The binder covers a face of the β-sheet of small ribosomal subunit protein bS6, along with a neighbouring loop and a helix near the C-terminus. This surface offers exposed hydrophobic side chains, bordered by several arginines.

Target sequence: MAERRRYETTLIINAALEDQEIDAVVSKVTKYIEDNGGEVENIKNAGRRRLAYPINKKYNGCYVHIQFLASSEFQTIYNKFLILEDTILRHLNLDLPDAMIEYRKQRDLEAGKVSTEKVEEKS

Starting minibinder, 64 residues: GDEEDLEFLEISFDYLKFILVQSGSKDPDEIVDKFIKKIKKMGAIKDEKAAEKMKKILKKRLKQ

A model of the two together, with the target as the first chain:
Amino acid sequence: MAERRRYETTLIINAALEDQEIDAVVSKVTKYIEDNGGEVENIKNAGRRRLAYPINKKYNGCYVHIQFLASSEFQTIYNKFLILEDTILRHLNLDLPDAMIEYRKQRDLEAGKVSTEKVEEKS
Amino acid sequence: GDEEDLEFLEISFDYLKFILVQSGSKDPDEIVDKFIKKIKKMGAIKDEKAAEKMKKILKKRLKQ
């Protein structure tokens, strides 16, 4: 049985596209994942944000996060697919193991506790 | 600042911090160097100035 791992892709999509066109780009990516034996688990559109550097005189991108299951062999062809998509300005593919998800939850809880329990200390 | 992809910076830091904690590795500089090479090859960062700045920020934050 092919071993599947969880990954998270962050896409920066050309924000000059209409919302429907952005949805079509995301659908094209999720279809590519599923056509290659992957399983999309979650899609989060984080909205339009300012880019660190302009790309083709564009200062904004639309950020989309996709969590999915796939084989490690898929990552090479997936990266090539993303590079060739003109509407995707940048992408980042990272492993997202269960331990990483738990790590994020604990860090977020501790950050909330530190904020509410912040105490001024004089040495 | 307006020089950075805040999503990639924070996502990258979370990932590297997890790797450092999980593996027990004590060399944040090496972890960051390998990571930056990987994401440059992936195409996530194309500008050398952005890559060097991100590297310096990540190394500093991981040592804190």
């Amino acid at each position: 049985m092919a071993e599947r791992r969880r990954y998270e892709t962050t896409l920066i999509i050309n924000a000059a596209l209409e919302d429907q066109e952005i949805d079509a780009v995301v659908s094209k990516v999720t279809k590519y994942i599923e056509d290659n034996g992957g399983e999309v688990e979650n899609i989060k559109n984080a909205g339009r944000r300012r880019l660190a550097y302009p790309i083709n005189k564009k200062y904004n991108g639309c950020y989309v996060h996709i969590q999915f299951l796939a084989s490690s062999e898929f990552q090479t062809i997936y990266n090539k697919f993303l590079i060739l998509e003109d509407t995707i300005l940048r992408h980042l593919n990272l492993d997202l193991p269960d331990a990483m998800i738990e790590y994020r939850k604990q860090r977020d809880l501790e950050a909330g506790k530190v904020s509410t329990e912040k105490v001024e200390e004089k040495s | 600042g307006d020089e950075e992809d805040l999503e990639f910076l924070e996502i990258s830091f979370d990932y590297l911090k997890f790797i450092l904690v999980q593996s027990g590795s004590k060399d944040p500089d090496e972890i960051v160097d390998k990571f930056i090479k990987k994401i440059k090859k992936m195409g996530a960062i194309k500008d050398e100035k952005a890559a060097e700045k991100m590297k310096k920020i990540l190394k500093k934050r991981l040592k804190q």

At the start, the binder's first helix lays F8, I11 and Y15 across target sheet residues T10, I12, L92 and L94, while binder D14, K17 and F18 meet the target helix. All structures and binding effects described here are computed, and none is measured.

## Round 1: E7W and K49M

E7W with K49M is predicted to leave binding about the same. Binder E7, in helix 1, only grazes target Y63, whereas tryptophan rests against target I12 and I55 and hydrogen-bonds to the backbone of target Y53. Binder position 49, in helix 3, makes no lasting contact either way. The added contacts bring no clear benefit, so the starting design stays.

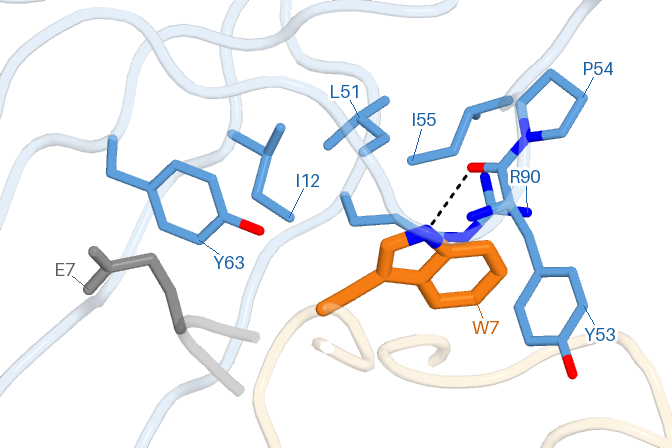
E7W, with the old side chain in gray, the new one in orange, and target residues including I12, Y53, I55 and Y63 in blue. In every panel, a dashed line is a polar contact in that particular model; the text counts only contacts that most of the models share.

## Round 2: I11W and K17G

Together, I11W and K17G are expected to hurt binding badly. In helix 1, I11 sits against target T10 and L92, and K17 against target Y103; the variant cannot be placed reliably. Tryptophan may be too bulky, and glycine may loosen the helix while removing a contact. Neither is kept.

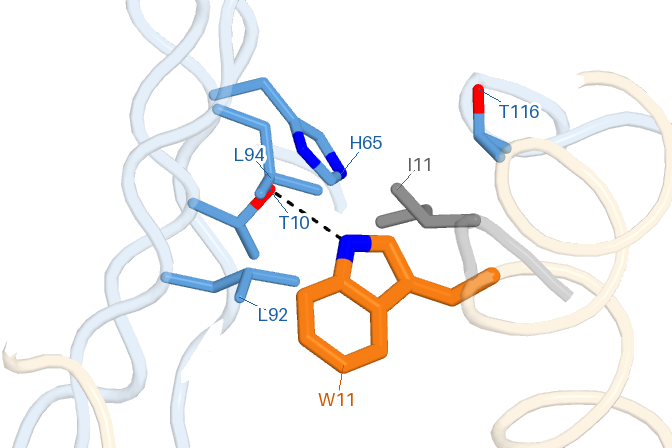
I11W near target T10, H65, L92 and L94.

## Round 3: Y15A and K17R

Y15A plus K17R is predicted to diminish binding sharply. Binder Y15 originally covers target L94, and binder K17 leans on target Y103. No dependable pose emerges afterwards. Losing the aromatic ring seems more disruptive than exchanging two positive residues, but the effects are not separated, and both mutations are dropped.

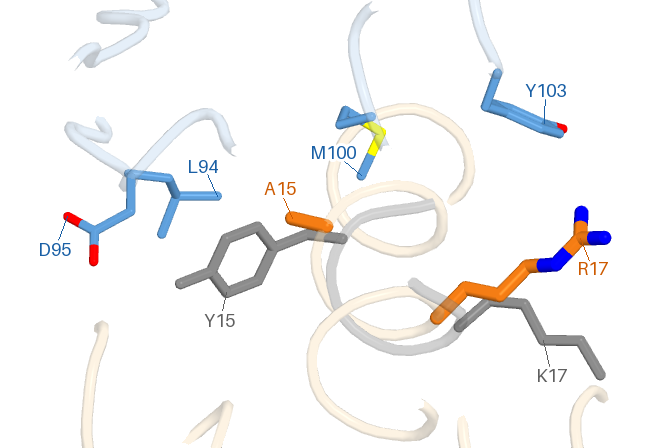
Y15A and K17R with target L94, D95, M100 and Y103.

## Round 4: M42Q and D47M

The pair M42Q and D47M is expected to hurt binding. M42, in binder helix 2, touches target L92 and N93 and makes a backbone hydrogen bond to target H91; glutamine retains none of this. In the binder's loop, M47 reaches target A52, where aspartate only brushed target Y53. The binder also shifts, and its F8 loses target T10, H91 and L92, which may explain the setback. The starting design stays.

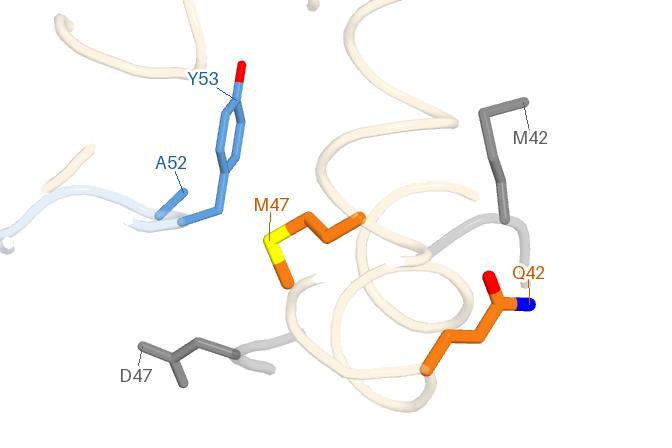
M42Q and D47M, shown with target A52 and Y53.

## Round 5: D14S, Y15F and F18H

Combining D14S, Y15F and F18H is predicted to diminish binding greatly. Binder D14 forms a salt bridge with target R107, and binder F18 nestles among target P97, A99, M100 and Y103. Serine removes the charge, histidine is more polar than phenylalanine, and Y15F deletes the hydroxyl from the ring over target L94. With no trustworthy pose, any could be responsible, and none carries forward.

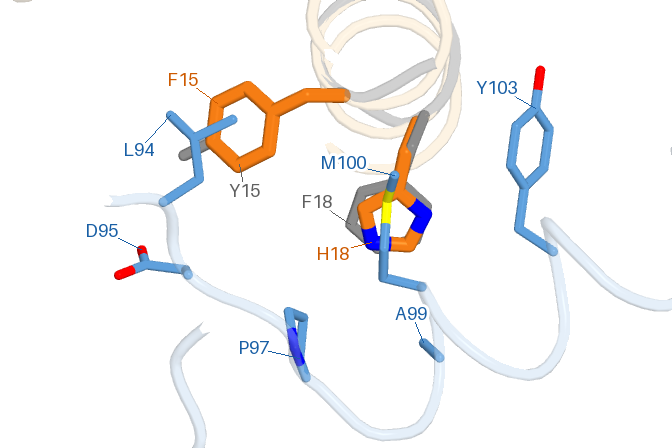
F18H and Y15F with target L94, P97, A99, M100 and Y103.

## Round 6: Y15F and F35L

With Y15F and F35L, a large loss of binding is predicted. Both original rings, from binder helices 1 and 2, contact target L94, and the variant's placement is uncertain. These mutations look conservative, but the hydroxyl or the larger side chain at 35 may support that shared packing. The pair is discarded.

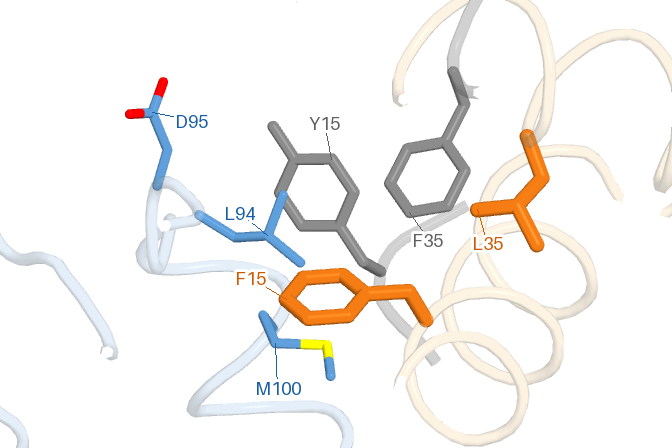
Y15F and F35L around target L94, D95 and M100.

## Round 7: E4D, I11F and F18N

E4D, I11F and F18N are expected to hurt binding severely. Binder loop residue E4 hardly reaches target A52, so suspicion falls on the other two: phenylalanine could crowd target T10 and L92, and asparagine seems poorly suited to the hydrophobic patch around target M100. No reliable pose is available to check this, and the set is dropped.

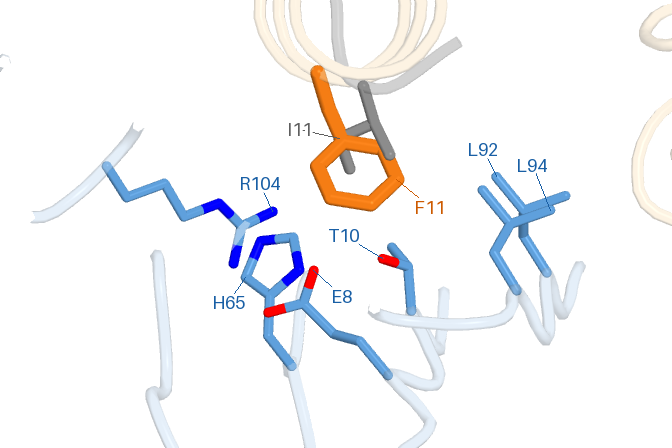
I11F near target T10, H65, L92 and L94.

## Round 8: D2Y, F8Y and Y15E

For D2Y, F8Y and Y15E, the prediction is greatly diminished binding. Binder loop residue D2 only skims target R50, but binder F8 lies among target T10, I12, R90, H91 and L92. Burying a hydroxyl there, or a charge against target L94, could be costly. The variant has no convincing placement and is set aside.

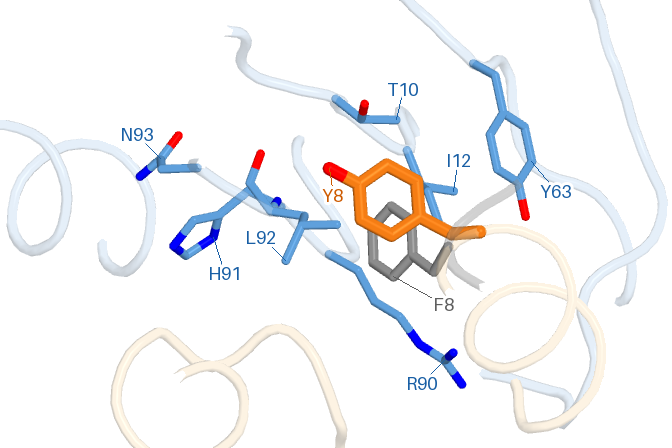
F8Y among target T10, I12, R90, H91 and L92.

## Round 9: I11N and A44Y

I11N with A44Y is expected to hurt binding substantially. Binder I11 and loop residue A44 both touch target L92, and their replacements cannot be positioned with confidence. Asparagine plausibly gives up hydrophobic contact, while tyrosine may overfill alanine's space. The starting design remains the best design so far.

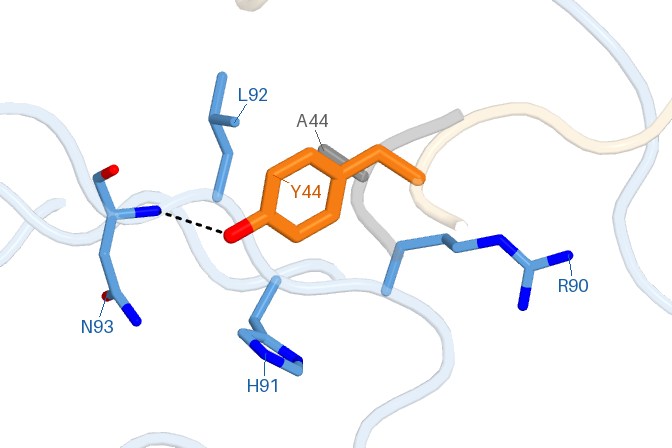
A44Y beside target R90, H91, L92 and N93.

## Round 10: E4V, M42E and A44T

E4V, M42E and A44T together are predicted to boost binding. Binder T44 keeps alanine's contact with target L92 and adds a hydrogen bond to the backbone of target H91. Binder E42 preserves its own backbone bond to that histidine, while trading target L92 and N93 for target N79. Binder V4 has no stable partner.

Elsewhere, binder K38 bonds to the backbone of target N93 and binder D5 meets target I12 and Y63, although binder I39 loses its packing against target L92. Extra hydrogen bonds along the target strand may explain the gain, but no mutation is isolated. All three carry forward into the best design so far.

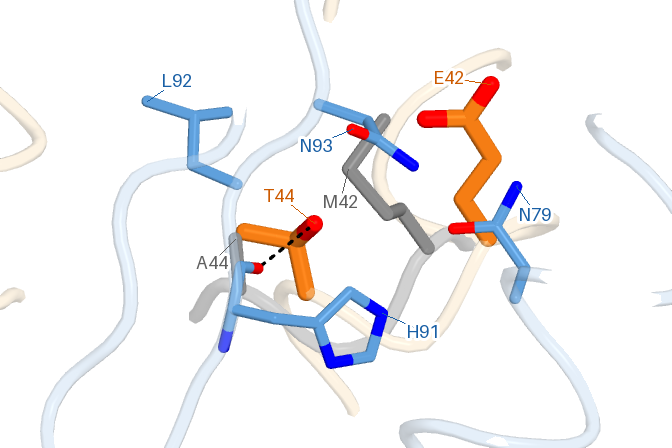
M42E and A44T with target N79, H91, L92 and N93.

## Round 11: F8Q and Y15K

F8Q plus Y15K is predicted to diminish binding steeply. Two binder rings that cover the sheet, including target I12, L92 and L94, become flexible polar side chains, and no credible pose results. Lost hydrophobic packing is the likely cause. The round 10 design stays.

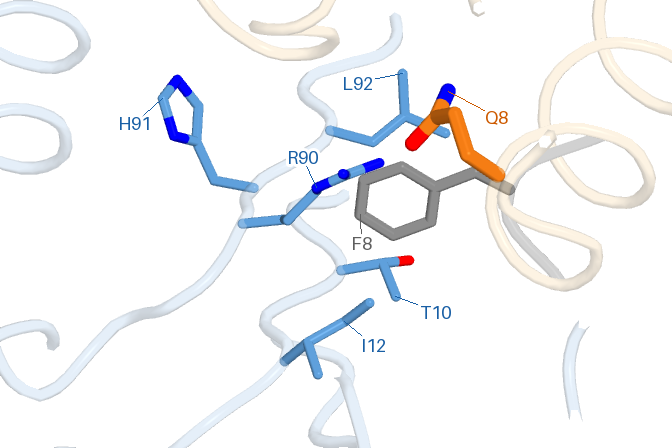
F8Q with target T10, I12, R90, H91 and L92.

## Round 12: V4F and S12V

V4F and S12V are expected to make little difference to binding. Unlike valine, binder F4 reaches target R90, while binder position 12, in helix 1, still only grazes target L92. Binder D5 swaps partners and binder F8 loses target T10, so gains and losses may cancel. Neither mutation is kept.

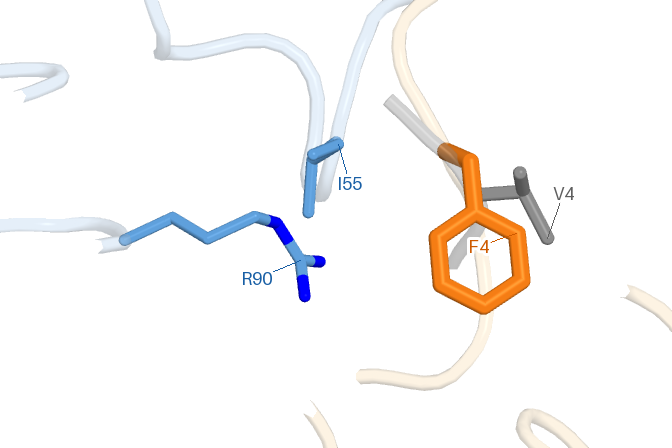
V4F near target I55 and R90.

## Round 13: E3W, F8S and S12W

The combination of E3W, F8S and S12W is expected to hurt binding greatly. Binder loop position 3 exchanges a salt bridge with target R90 for packing against target A52, Y53 and P54, and binder W12 now rests on target L92. Binder S8, however, scarcely reaches the site that phenylalanine filled. The tryptophans apparently cannot make up for that loss, and the set is dropped.

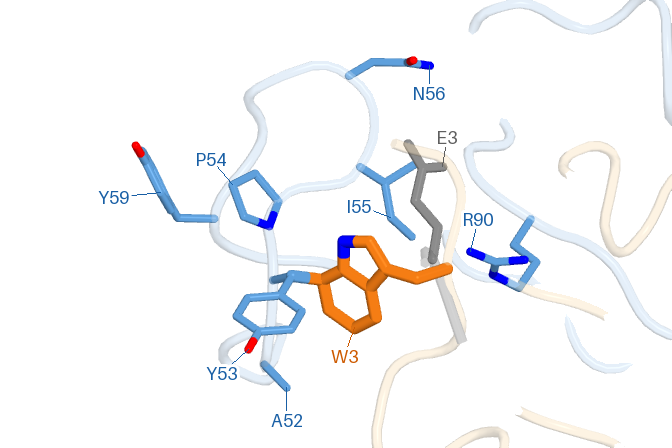
E3W with target A52, Y53, P54 and R90.

## Round 14: I11L, D14E and E30S

With I11L, D14E and E30S, predicted binding is essentially unchanged. Leucine keeps isoleucine's contacts with target T10 and L92. The longer binder E14 retains target R107, adds a salt bridge to target R104 and touches target M100. Binder position 30, in helix 2, stays out of contact. The contacts do not explain the lack of gain, and the round 10 design stays.

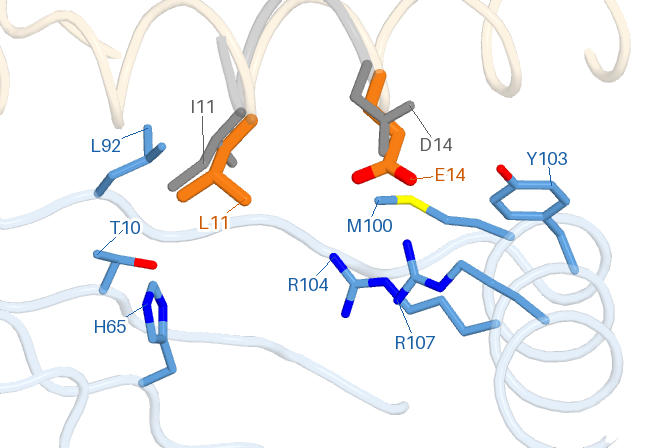
I11L and D14E with target T10, L92, M100, R104 and R107.

## Round 15: I11L and K46R

I11L with K46R is expected to help binding. Binder L11 again contacts target T10 and L92, and binder K17 picks up target Y103. In the binder's loop, K46 had no lasting partner, while R46 lies near target R90, a normally unfavorable pairing of positive charges. The contacts offer no clear explanation, and neither mutation can take sole credit. Both join the best design so far.

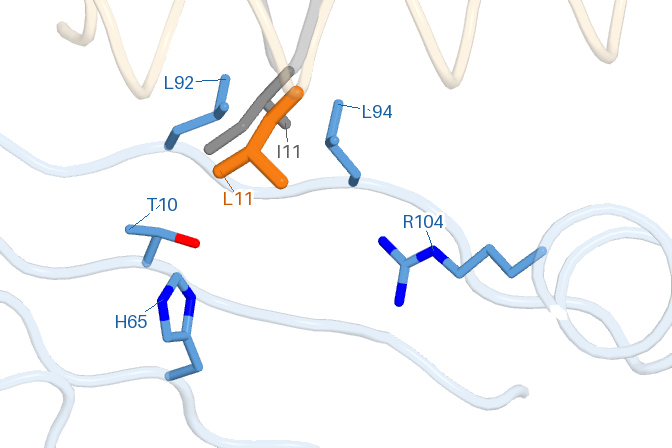
I11L beside target T10, H65, L92 and L94.

## Round 16: F35H and I39L

F35H and I39L leave predicted binding about level. In binder helix 2, H35 only brushes target L94, where phenylalanine sat snugly, while L39 engages target L92 more fully than isoleucine did. Binder D14 also loses a salt bridge to target R104. These changes may offset each other, and neither mutation is kept.

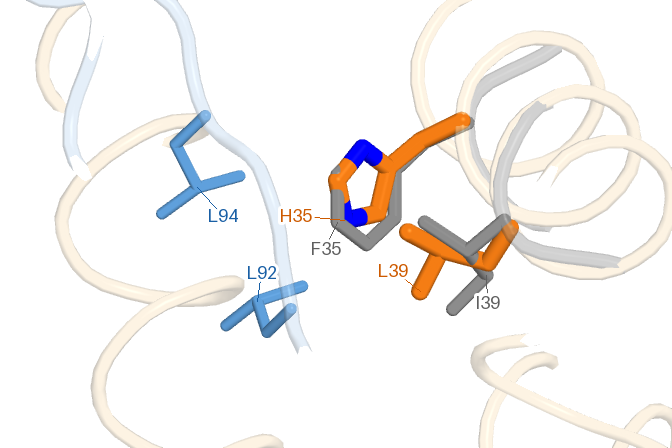
F35H and I39L with target L92 and L94.

## What this target wants

The best design overall comes from round 15. It carries E4V, I11L, M42E, A44T and K46R, and is predicted to bind far better than the start, with a confidently modelled interface.

Final sequence: GDEVDLEFLELSFDYLKFILVQSGSKDPDEIVDKFIKKIKKEGTIRDEKAAEKMKKILKKRLKQ

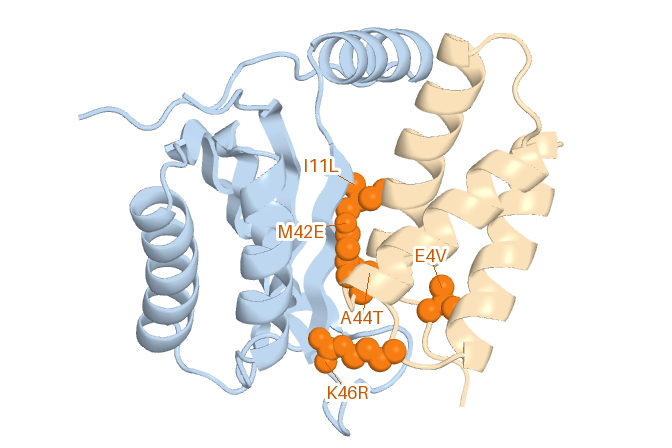
The final complex, with the target in pale blue, the binder in pale orange and the side chains that differ from the start as orange spheres.

The predictions favor a hydrophobic stripe along binder helix 1: F8 among target T10, I12 and L92, leucine or isoleucine at binder position 11, Y15 over target L94, and F18 against target M100 and Y103. Around it, they favor an acidic residue at binder position 14 facing target R104 and R107, and hydrogen bonds from binder K38, E42 and T44 to the target strand at H91 and N93.

They disfavor small or polar replacements for the three rings in helix 1, and aromatic or polar residues at binder position 11, although each of these came with other mutations. Binder F35 appears more tolerant, at least alongside I39L. Adding large rings around the edge of the site brings no clear predicted gain.